The target is a NifU-like domain-containing protein from Bacillota.

Target sequence: MDRVQKYIENVLQPKIQGDGGWIEFDSLNGDELTVVFRGECSKCLILDRCIAWIKDEIKRDCKKNVNITAIRKKPYFQDV

Starting binder sequence: SMSPEAKFNQYAEEIAAEAEEELRPIVRAARDRELEKVRAKGLSDAEKKKELRIFLYKLDSAVDKNNREALEAMANS

Predicted complex (target, then binder):
């Protein structure tokens, strides 16, 4: 399992779930990271801030500059 | 005016409908198991809503990946 994938799943996902959102690793090709967002992080206004934050966290803790492509799933289930 | 459990069931059924036919019973079993666990915990309404919502994200992710193993683990948890 790639260092970036482990970081997303083990470090970023718990923090994002605390805010009511969801992130999952999709693929990493060189510096091109694709992730899937669900919940609060998939909303347009929040998503740009989430992407910037994730990029900074990966740079700091994985020492890698990534370009993030985000696949947004509908922010379903918030009215559960 | 739907209850949180009613909304949860509606969304879980939408996820099941998107799943491969052979996985649908497992998706429904995972839904039923999660409701059983949540009901047993004596949670506040807010805690219950959050647990059900996070489970829906987990369920949707497993269905998107056709991950039978993850779905079975959820159903048998």
């Amino acid at each position: 399992m790639d260092r970036v994938q482990k970081y997303i799943e083990n470090v970023l996902q718990p923090k994002i779930q605390g805010d009511g959102g969801w992130i999952e690793f999709d693929s990493l090709n060189g510096d091109e990271l694709t992730v899937v967002f669900r919940g609060e992080c998939s909303k347009c206004l929040i998503l740009d801030r989430c992407i910037a934050w994730i990029k900074d966290e990966i740079k700091r803790d994985c020492k890698k500059n990534v370009n993030i492509t985000a696949i947004r799933k509908k922010p379903y289930f918030q009215d559960v | 005016s739907m209850s949180p459990e009613a909304k949860f069931n509606q969304y879980a059924e939408e996820i099941a409908a998107e799943a491969e036919e052979e996985l649908r019973p497992i998706v429904r079993a995972a839904r039923d198991r999660e409701l059983e666990k949540v009901r047993a915990k004596g949670l506040s309404d807010a805690e219950k809503k959050k647990e059900l919502r996070i489970f829906l994200y987990k369920l949707d992710s497993a269905v998107d990946k056709n991950n039978r193993e993850a779905l079975e683990a959820m159903a048998n948890s």

All structures and binding effects described here are computed predictions; none has been measured.

## Lys7His

In the binder's first helix, Lys7 rests against target Asp79 and Val80, forming a salt bridge with Asp79 and a hydrogen bond to its backbone. Is the Lys7His mutant going to bind worse than the starting design?

Prediction: No, about equally. His7 lies against target Phe77 instead, and binder Arg53 gains a hydrogen bond to the backbone of target Tyr76. These gains may offset the lost contacts. The starting design remains the current lead.

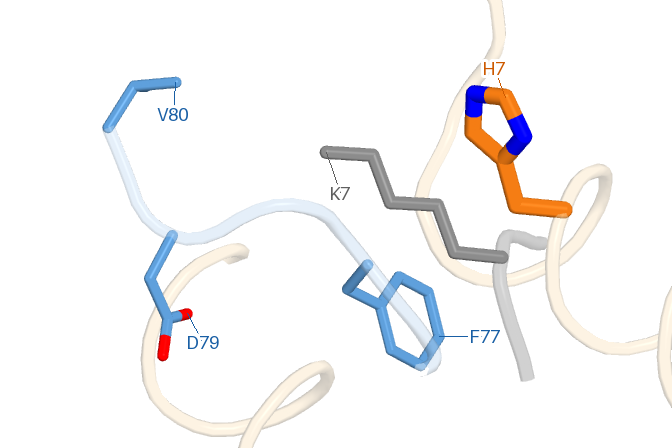
Lys7His near target Phe77, Asp79 and Val80, with the old side chain in gray, the new one in orange and target residues in blue. Each close-up shows one of several predicted models, with close polar atoms joined by dashes; some don't hold up in repeat predictions, and the text doesn't count them.

## Asp64Asn

Asp64, in the binder's third helix, forms salt bridges with target Arg38 and Lys73. Does Asp64Asn affect binding?

Prediction: It doesn't appear to. The neutral asparagine only grazes those residues, which suggests that the salt bridges add little net stability, as is common where water competes for charged groups. The current lead is unchanged.

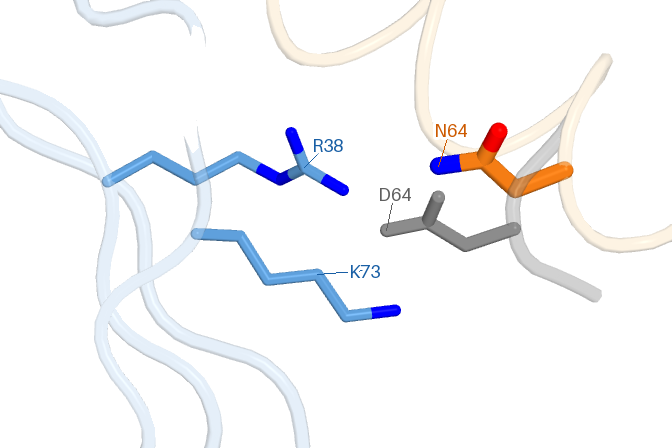
Asp64Asn beside target Arg38 and Lys73.

## Tyr11Lys

Binder Tyr11, in the first helix, contacts target Phe77, Asp79 and Val80 and hydrogen-bonds to Asp79. In which direction does Tyr11Lys shift affinity?

Prediction: Neither; affinity is likely about the same. The mutant cannot be placed reliably on the target, so contacts do not explain this tolerance. The current lead keeps Tyr11.

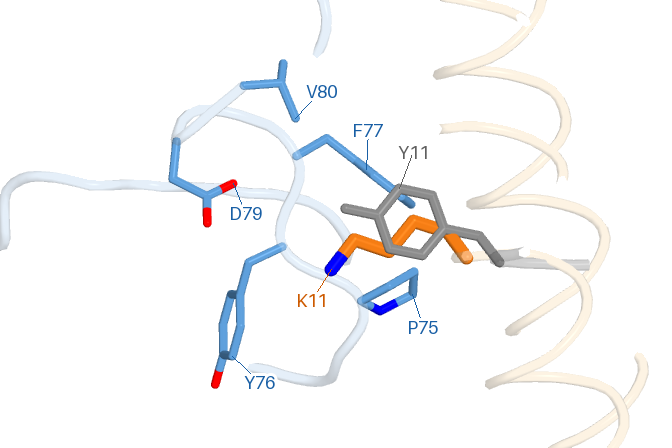
Tyr11Lys with target Pro75, Tyr76, Phe77, Asp79 and Val80.

## Leu56Gln

Leu56, in the binder's third helix, makes a nonpolar contact with target Phe77. How does Leu56Gln affect the thermodynamic favorability of binding?

Prediction: It is essentially unaffected. Gln56 merely brushes target Pro75 and Tyr76, so the leucine's contact seems dispensable, perhaps because other binder residues also cover Phe77. The substitution is not kept.

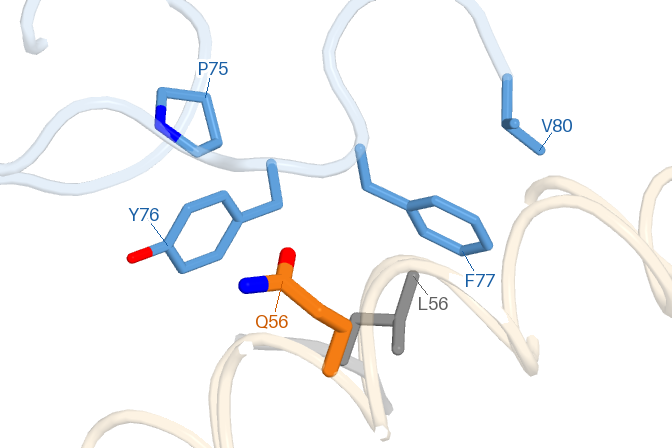
Leu56Gln with target Pro75, Tyr76, Phe77 and Val80.

## Asp60Gln

Binder Asp60, in the third helix, lies against target Arg38 and forms a salt bridge with it. Is the Asp60Gln mutant going to bind worse?

Prediction: No, far better. Gln60 gives up the salt bridge and settles against target Pro75. A longer, neutral side chain may suit this spot because it reaches the proline ring and costs less to remove from water than a carboxylate does. This mutant becomes the current lead.

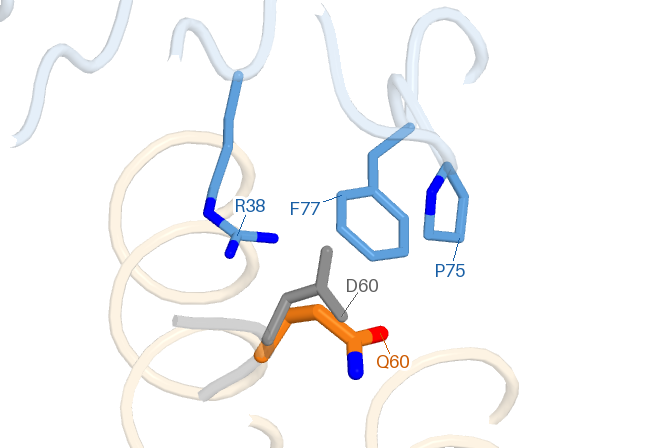
Asp60Gln among target Arg38, Pro75 and Phe77.

## Lys49Glu

Lys49, early in the binder's third helix, touches target Val80. Does reversing its charge with Lys49Glu affect binding?

Prediction: It seems to, and binding weakens greatly. Glu49 finds no stable contact, while binder Lys7 loses its packing against target Asp79 and Val80 and its hydrogen bond to the Asp79 backbone. The added negative charge may repel this acidic end of the target. The current lead keeps Lys49.

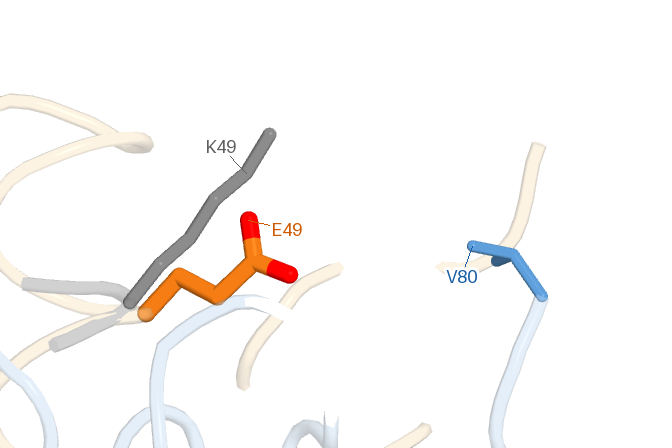
Lys49Glu beside target Val80.

## Leu56Phe

In the current lead, Leu56 still rests on target Phe77. Which way does Leu56Phe move affinity?

Prediction: Downward; affinity likely drops. Phe56 contacts target Pro75 and Val80 instead. Binder Glu18 gains a salt bridge with target Lys74, and binder Tyr57 reaches target Pro75 and the Gly20 backbone. However, binder Lys50 and Arg53 lose their hydrogen bonds to the target backbone at Gly18 and Phe77, and binder Tyr11 stops packing against target Asp79. Since glutamine is tolerated here, the ring's bulk plausibly forces a poorer fit. Leu56 stays.

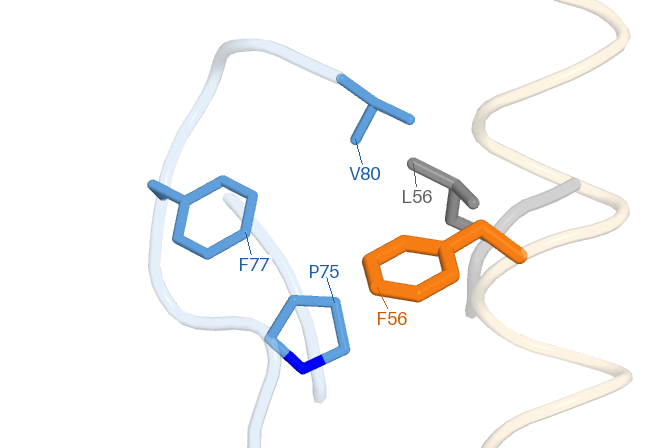
Leu56Phe with target Pro75, Phe77 and Val80.

## Ile54Thr and Gln60Met

In the binder's third helix, Ile54 sits against target Gln17, Gly20 and Trp22, while Gln60 meets target Pro75. How do Ile54Thr and Gln60Met together affect the favorability of binding?

Prediction: It goes down sharply. No dependable bound arrangement emerges. Threonine offers less nonpolar surface and methionine lacks glutamine's amide, so either could be responsible, but their effects cannot be separated. Neither is kept.

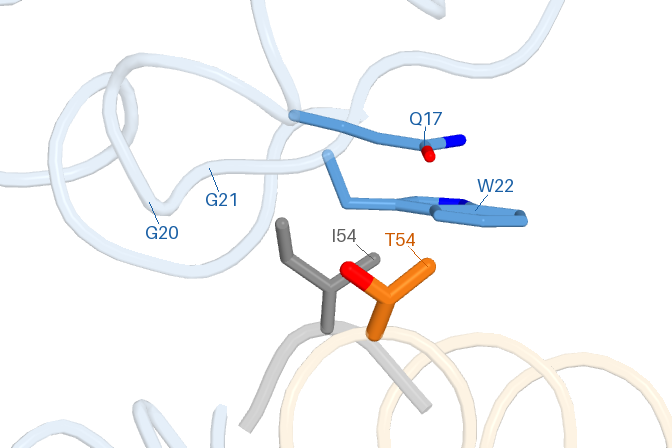
Ile54Thr with target Gln17, Gly20, Gly21 and Trp22.

## Lys50Asn and Ser61His

On the same binder helix, Lys50 touches target Gly18 and hydrogen-bonds to its backbone, and Ser61 hydrogen-bonds to target Glu24. Will a mutant carrying Lys50Asn and Ser61His bind worse?

Prediction: Yes, far worse. The modelled complex is too uncertain to show new contacts. Asparagine may be too short or histidine too bulky, but the loss cannot be assigned to either alone. The current lead stands.

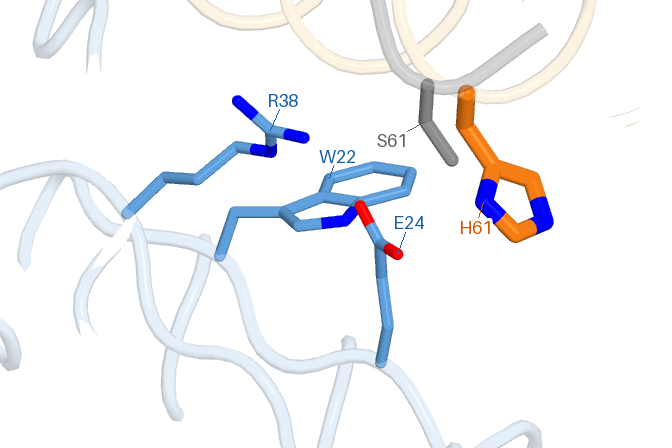
Ser61His with target Trp22, Glu24 and Arg38.

## Lys58Arg

Binder Lys58, in the third helix, lies against target Trp22. Does Lys58Arg change how well the binder holds the target?

Prediction: Apparently not. Arg58 keeps the tryptophan contact, probably because both side chains are long, flexible and positively charged, features that suit an aromatic neighbor. The current lead retains lysine.

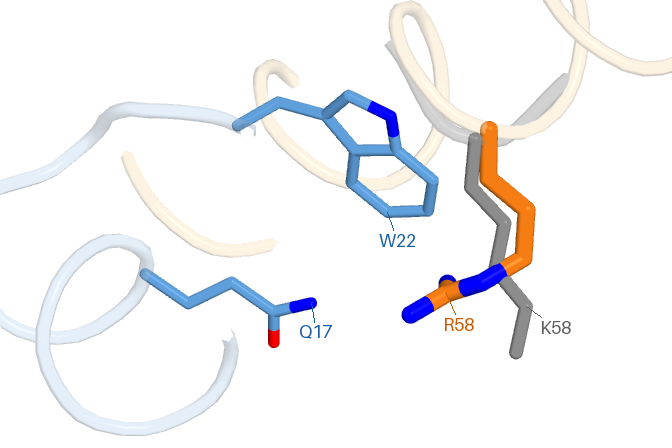
Lys58Arg beside target Gln17 and Trp22.

## Ser61Asn

The small side chain of binder Ser61 hydrogen-bonds to target Glu24. In which direction does Ser61Asn shift affinity?

Prediction: Downward; affinity likely falls a long way. Asn61 still bonds to Glu24, and binder Gln60 gains contact with target Arg38, but binder Ile54 parts from target Trp22. The larger side chain may preserve its hydrogen bond at the expense of close packing nearby. Ser61 stays.

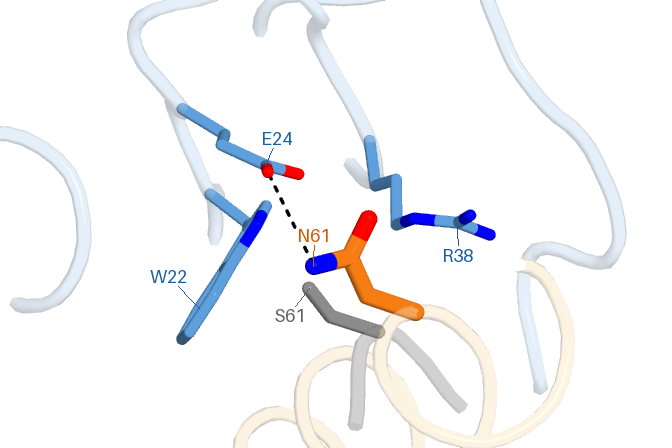
Ser61Asn with target Trp22, Glu24 and Arg38.

## Lys58Trp

Binder Lys58 leans on target Trp22 in the current lead. What does Lys58Trp do to the thermodynamic favorability of binding?

Prediction: It lowers it greatly. There is no trustworthy bound structure to explain why. Given that arginine is tolerated, the rigid ring may not fit, or the positive charge may matter. The substitution is dropped.

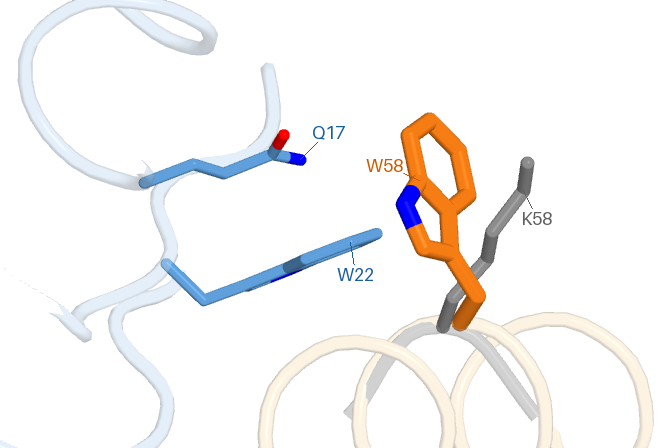
Lys58Trp beside target Gln17 and Trp22.

## Tyr11His

Binder Tyr11 still touches target Phe77, Asp79 and Val80, with a hydrogen bond to Asp79. Is the Tyr11His mutant going to bind worse?

Prediction: No, better. His11 keeps the Phe77 and Asp79 contacts, including the hydrogen bond, but no longer reaches Val80. A smaller polar ring may fit more comfortably, although the contacts alone do not account for the gain. This mutant, which also carries Asp60Gln, becomes the current lead.

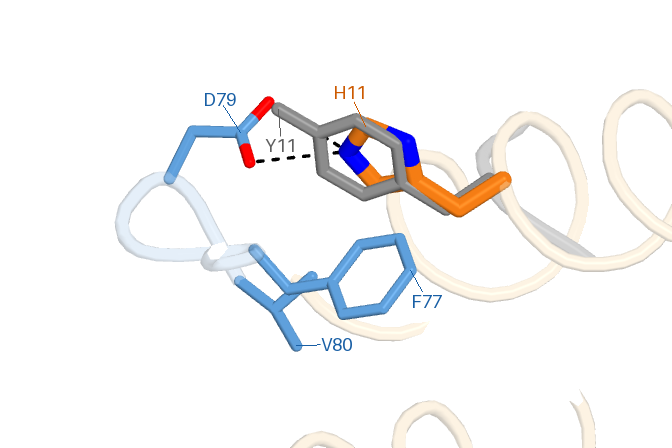
Tyr11His with target Phe77, Asp79 and Val80.

## Lys7Ala

In the current lead, Lys7 contacts target Asp79 and Val80 and hydrogen-bonds to the Asp79 backbone. Does Lys7Ala affect binding?

Prediction: It seems to, with binding much weaker. Ala7 scarcely reaches Val80. Binder Leu56 picks up a contact with that target residue, while binder Ile54 loses target Trp22. Because histidine is tolerated in the starting design, position 7 probably needs enough side chain to reach the target, rather than lysine specifically. Alanine is not kept.

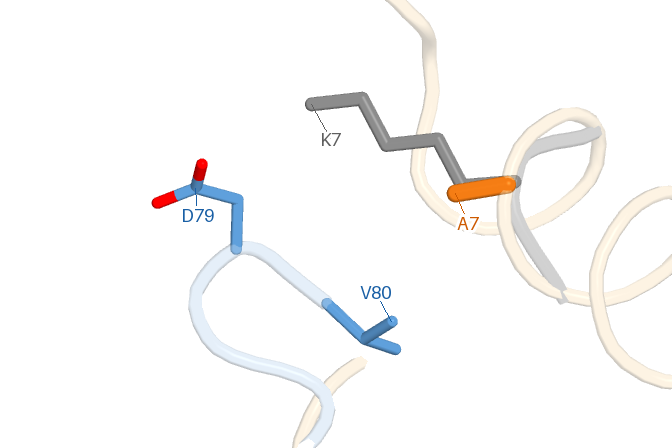
Lys7Ala beside target Asp79 and Val80.

## Tyr57Gln

Tyr57, in the binder's third helix, nestles among target Trp22, Arg38, Gly39, Tyr76 and Phe77, hydrogen-bonding to target Gln78 and the Tyr76 backbone. Which way does Tyr57Gln move affinity?

Prediction: Downward; affinity likely drops steeply. Gln57 touches target Trp22, Arg38 and Pro75 and bonds to the Gly20 backbone. Binder Glu18 and Gln60 gain contacts with target Lys74, as does binder Ser61 with target Trp22. However, binder His11 loses its contact with target Phe77 and its bond to Asp79, and binder Ile54 leaves Trp22. Glutamine probably cannot fill the space of the broad aromatic ring. Tyr57 stays.

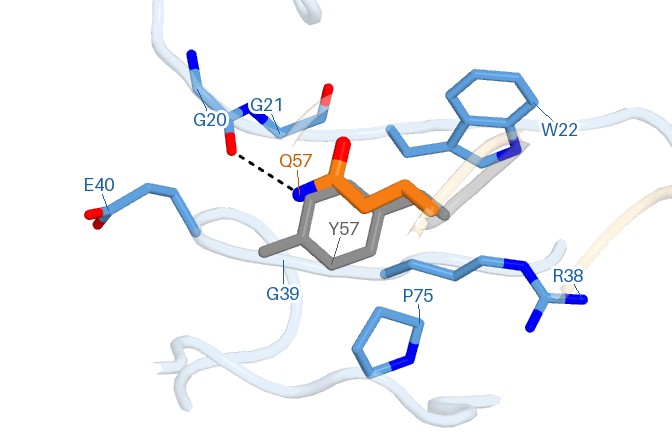
Tyr57Gln among target Gly20, Gly21, Trp22, Arg38, Gly39, Glu40 and Pro75.

## Lys7Ile and Glu14Lys

In the binder's first helix, Lys7 touches target Asp79 and Val80 and bonds to the Asp79 backbone, whereas binder Glu14 has no lasting target contact. How do Lys7Ile and Glu14Lys together affect the favorability of binding?

Prediction: It goes up. Ile7 rests on target Phe77, while Lys14 finds no regular partner. Binder Lys49 and Arg53 form salt bridges with target Asp79, and binder Glu18 pairs with target Lys74. Binder His11 releases Asp79, and Lys49 releases target Val80. Isoleucine may improve nonpolar packing, and the charge reversal may favor the target's acidic end from a distance, but neither can be credited alone. Both enter the current lead.

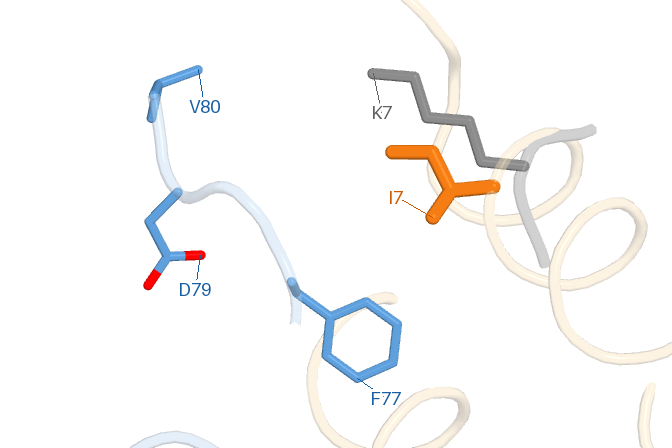
Lys7Ile with target Phe77, Asp79 and Val80.

## What the predictions favor

The best design overall carries Lys7Ile, Tyr11His, Glu14Lys and Asp60Gln. It is predicted to bind far better than the starting design, and its interface is modelled with confidence.

Final binder sequence: SMSPEAIFNQHAEKIAAEAEEELRPIVRAARDRELEKVRAKGLSDAEKKKELRIFLYKLQSAVDKNNREALEAMANS

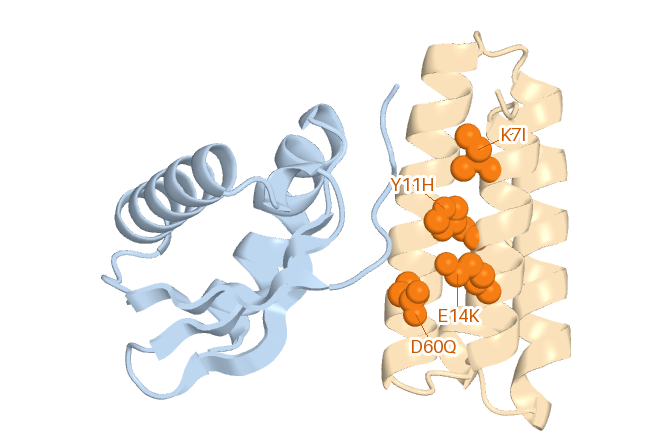
The whole final complex, with the target in pale blue, the binder in pale orange and side chains that differ from the start as orange spheres.

The predictions favor an interface carried by the binder's third helix. At its center, aromatic Tyr57 spans target Gly21, Trp22, Arg38, Gly39, Pro75 and Phe77. Around it, they favor neutral glutamine at 60 against target Lys74 and Pro75, small serine at 61 for target Glu24, and lysine or arginine at 58 against target Trp22. Binder Ile54 and Lys50 seem worth retaining, though the evidence comes from paired substitutions.

Near the target's C-terminal end, the favored binder surrounds target Phe77 with Ile7, His11, Arg53 and Leu56, and offers positive charges at 49 and 53 to target Asp79.

The predictions argue against an acid at binder position 49, alanine at 7, glutamine at 57, bulky rings at 56 or 58, and enlarging Ser61. They also suggest that a salt bridge need not be preserved for its own sake: neutralizing binder Asp64 changes little, and replacing Asp60 with glutamine brings the largest predicted gain.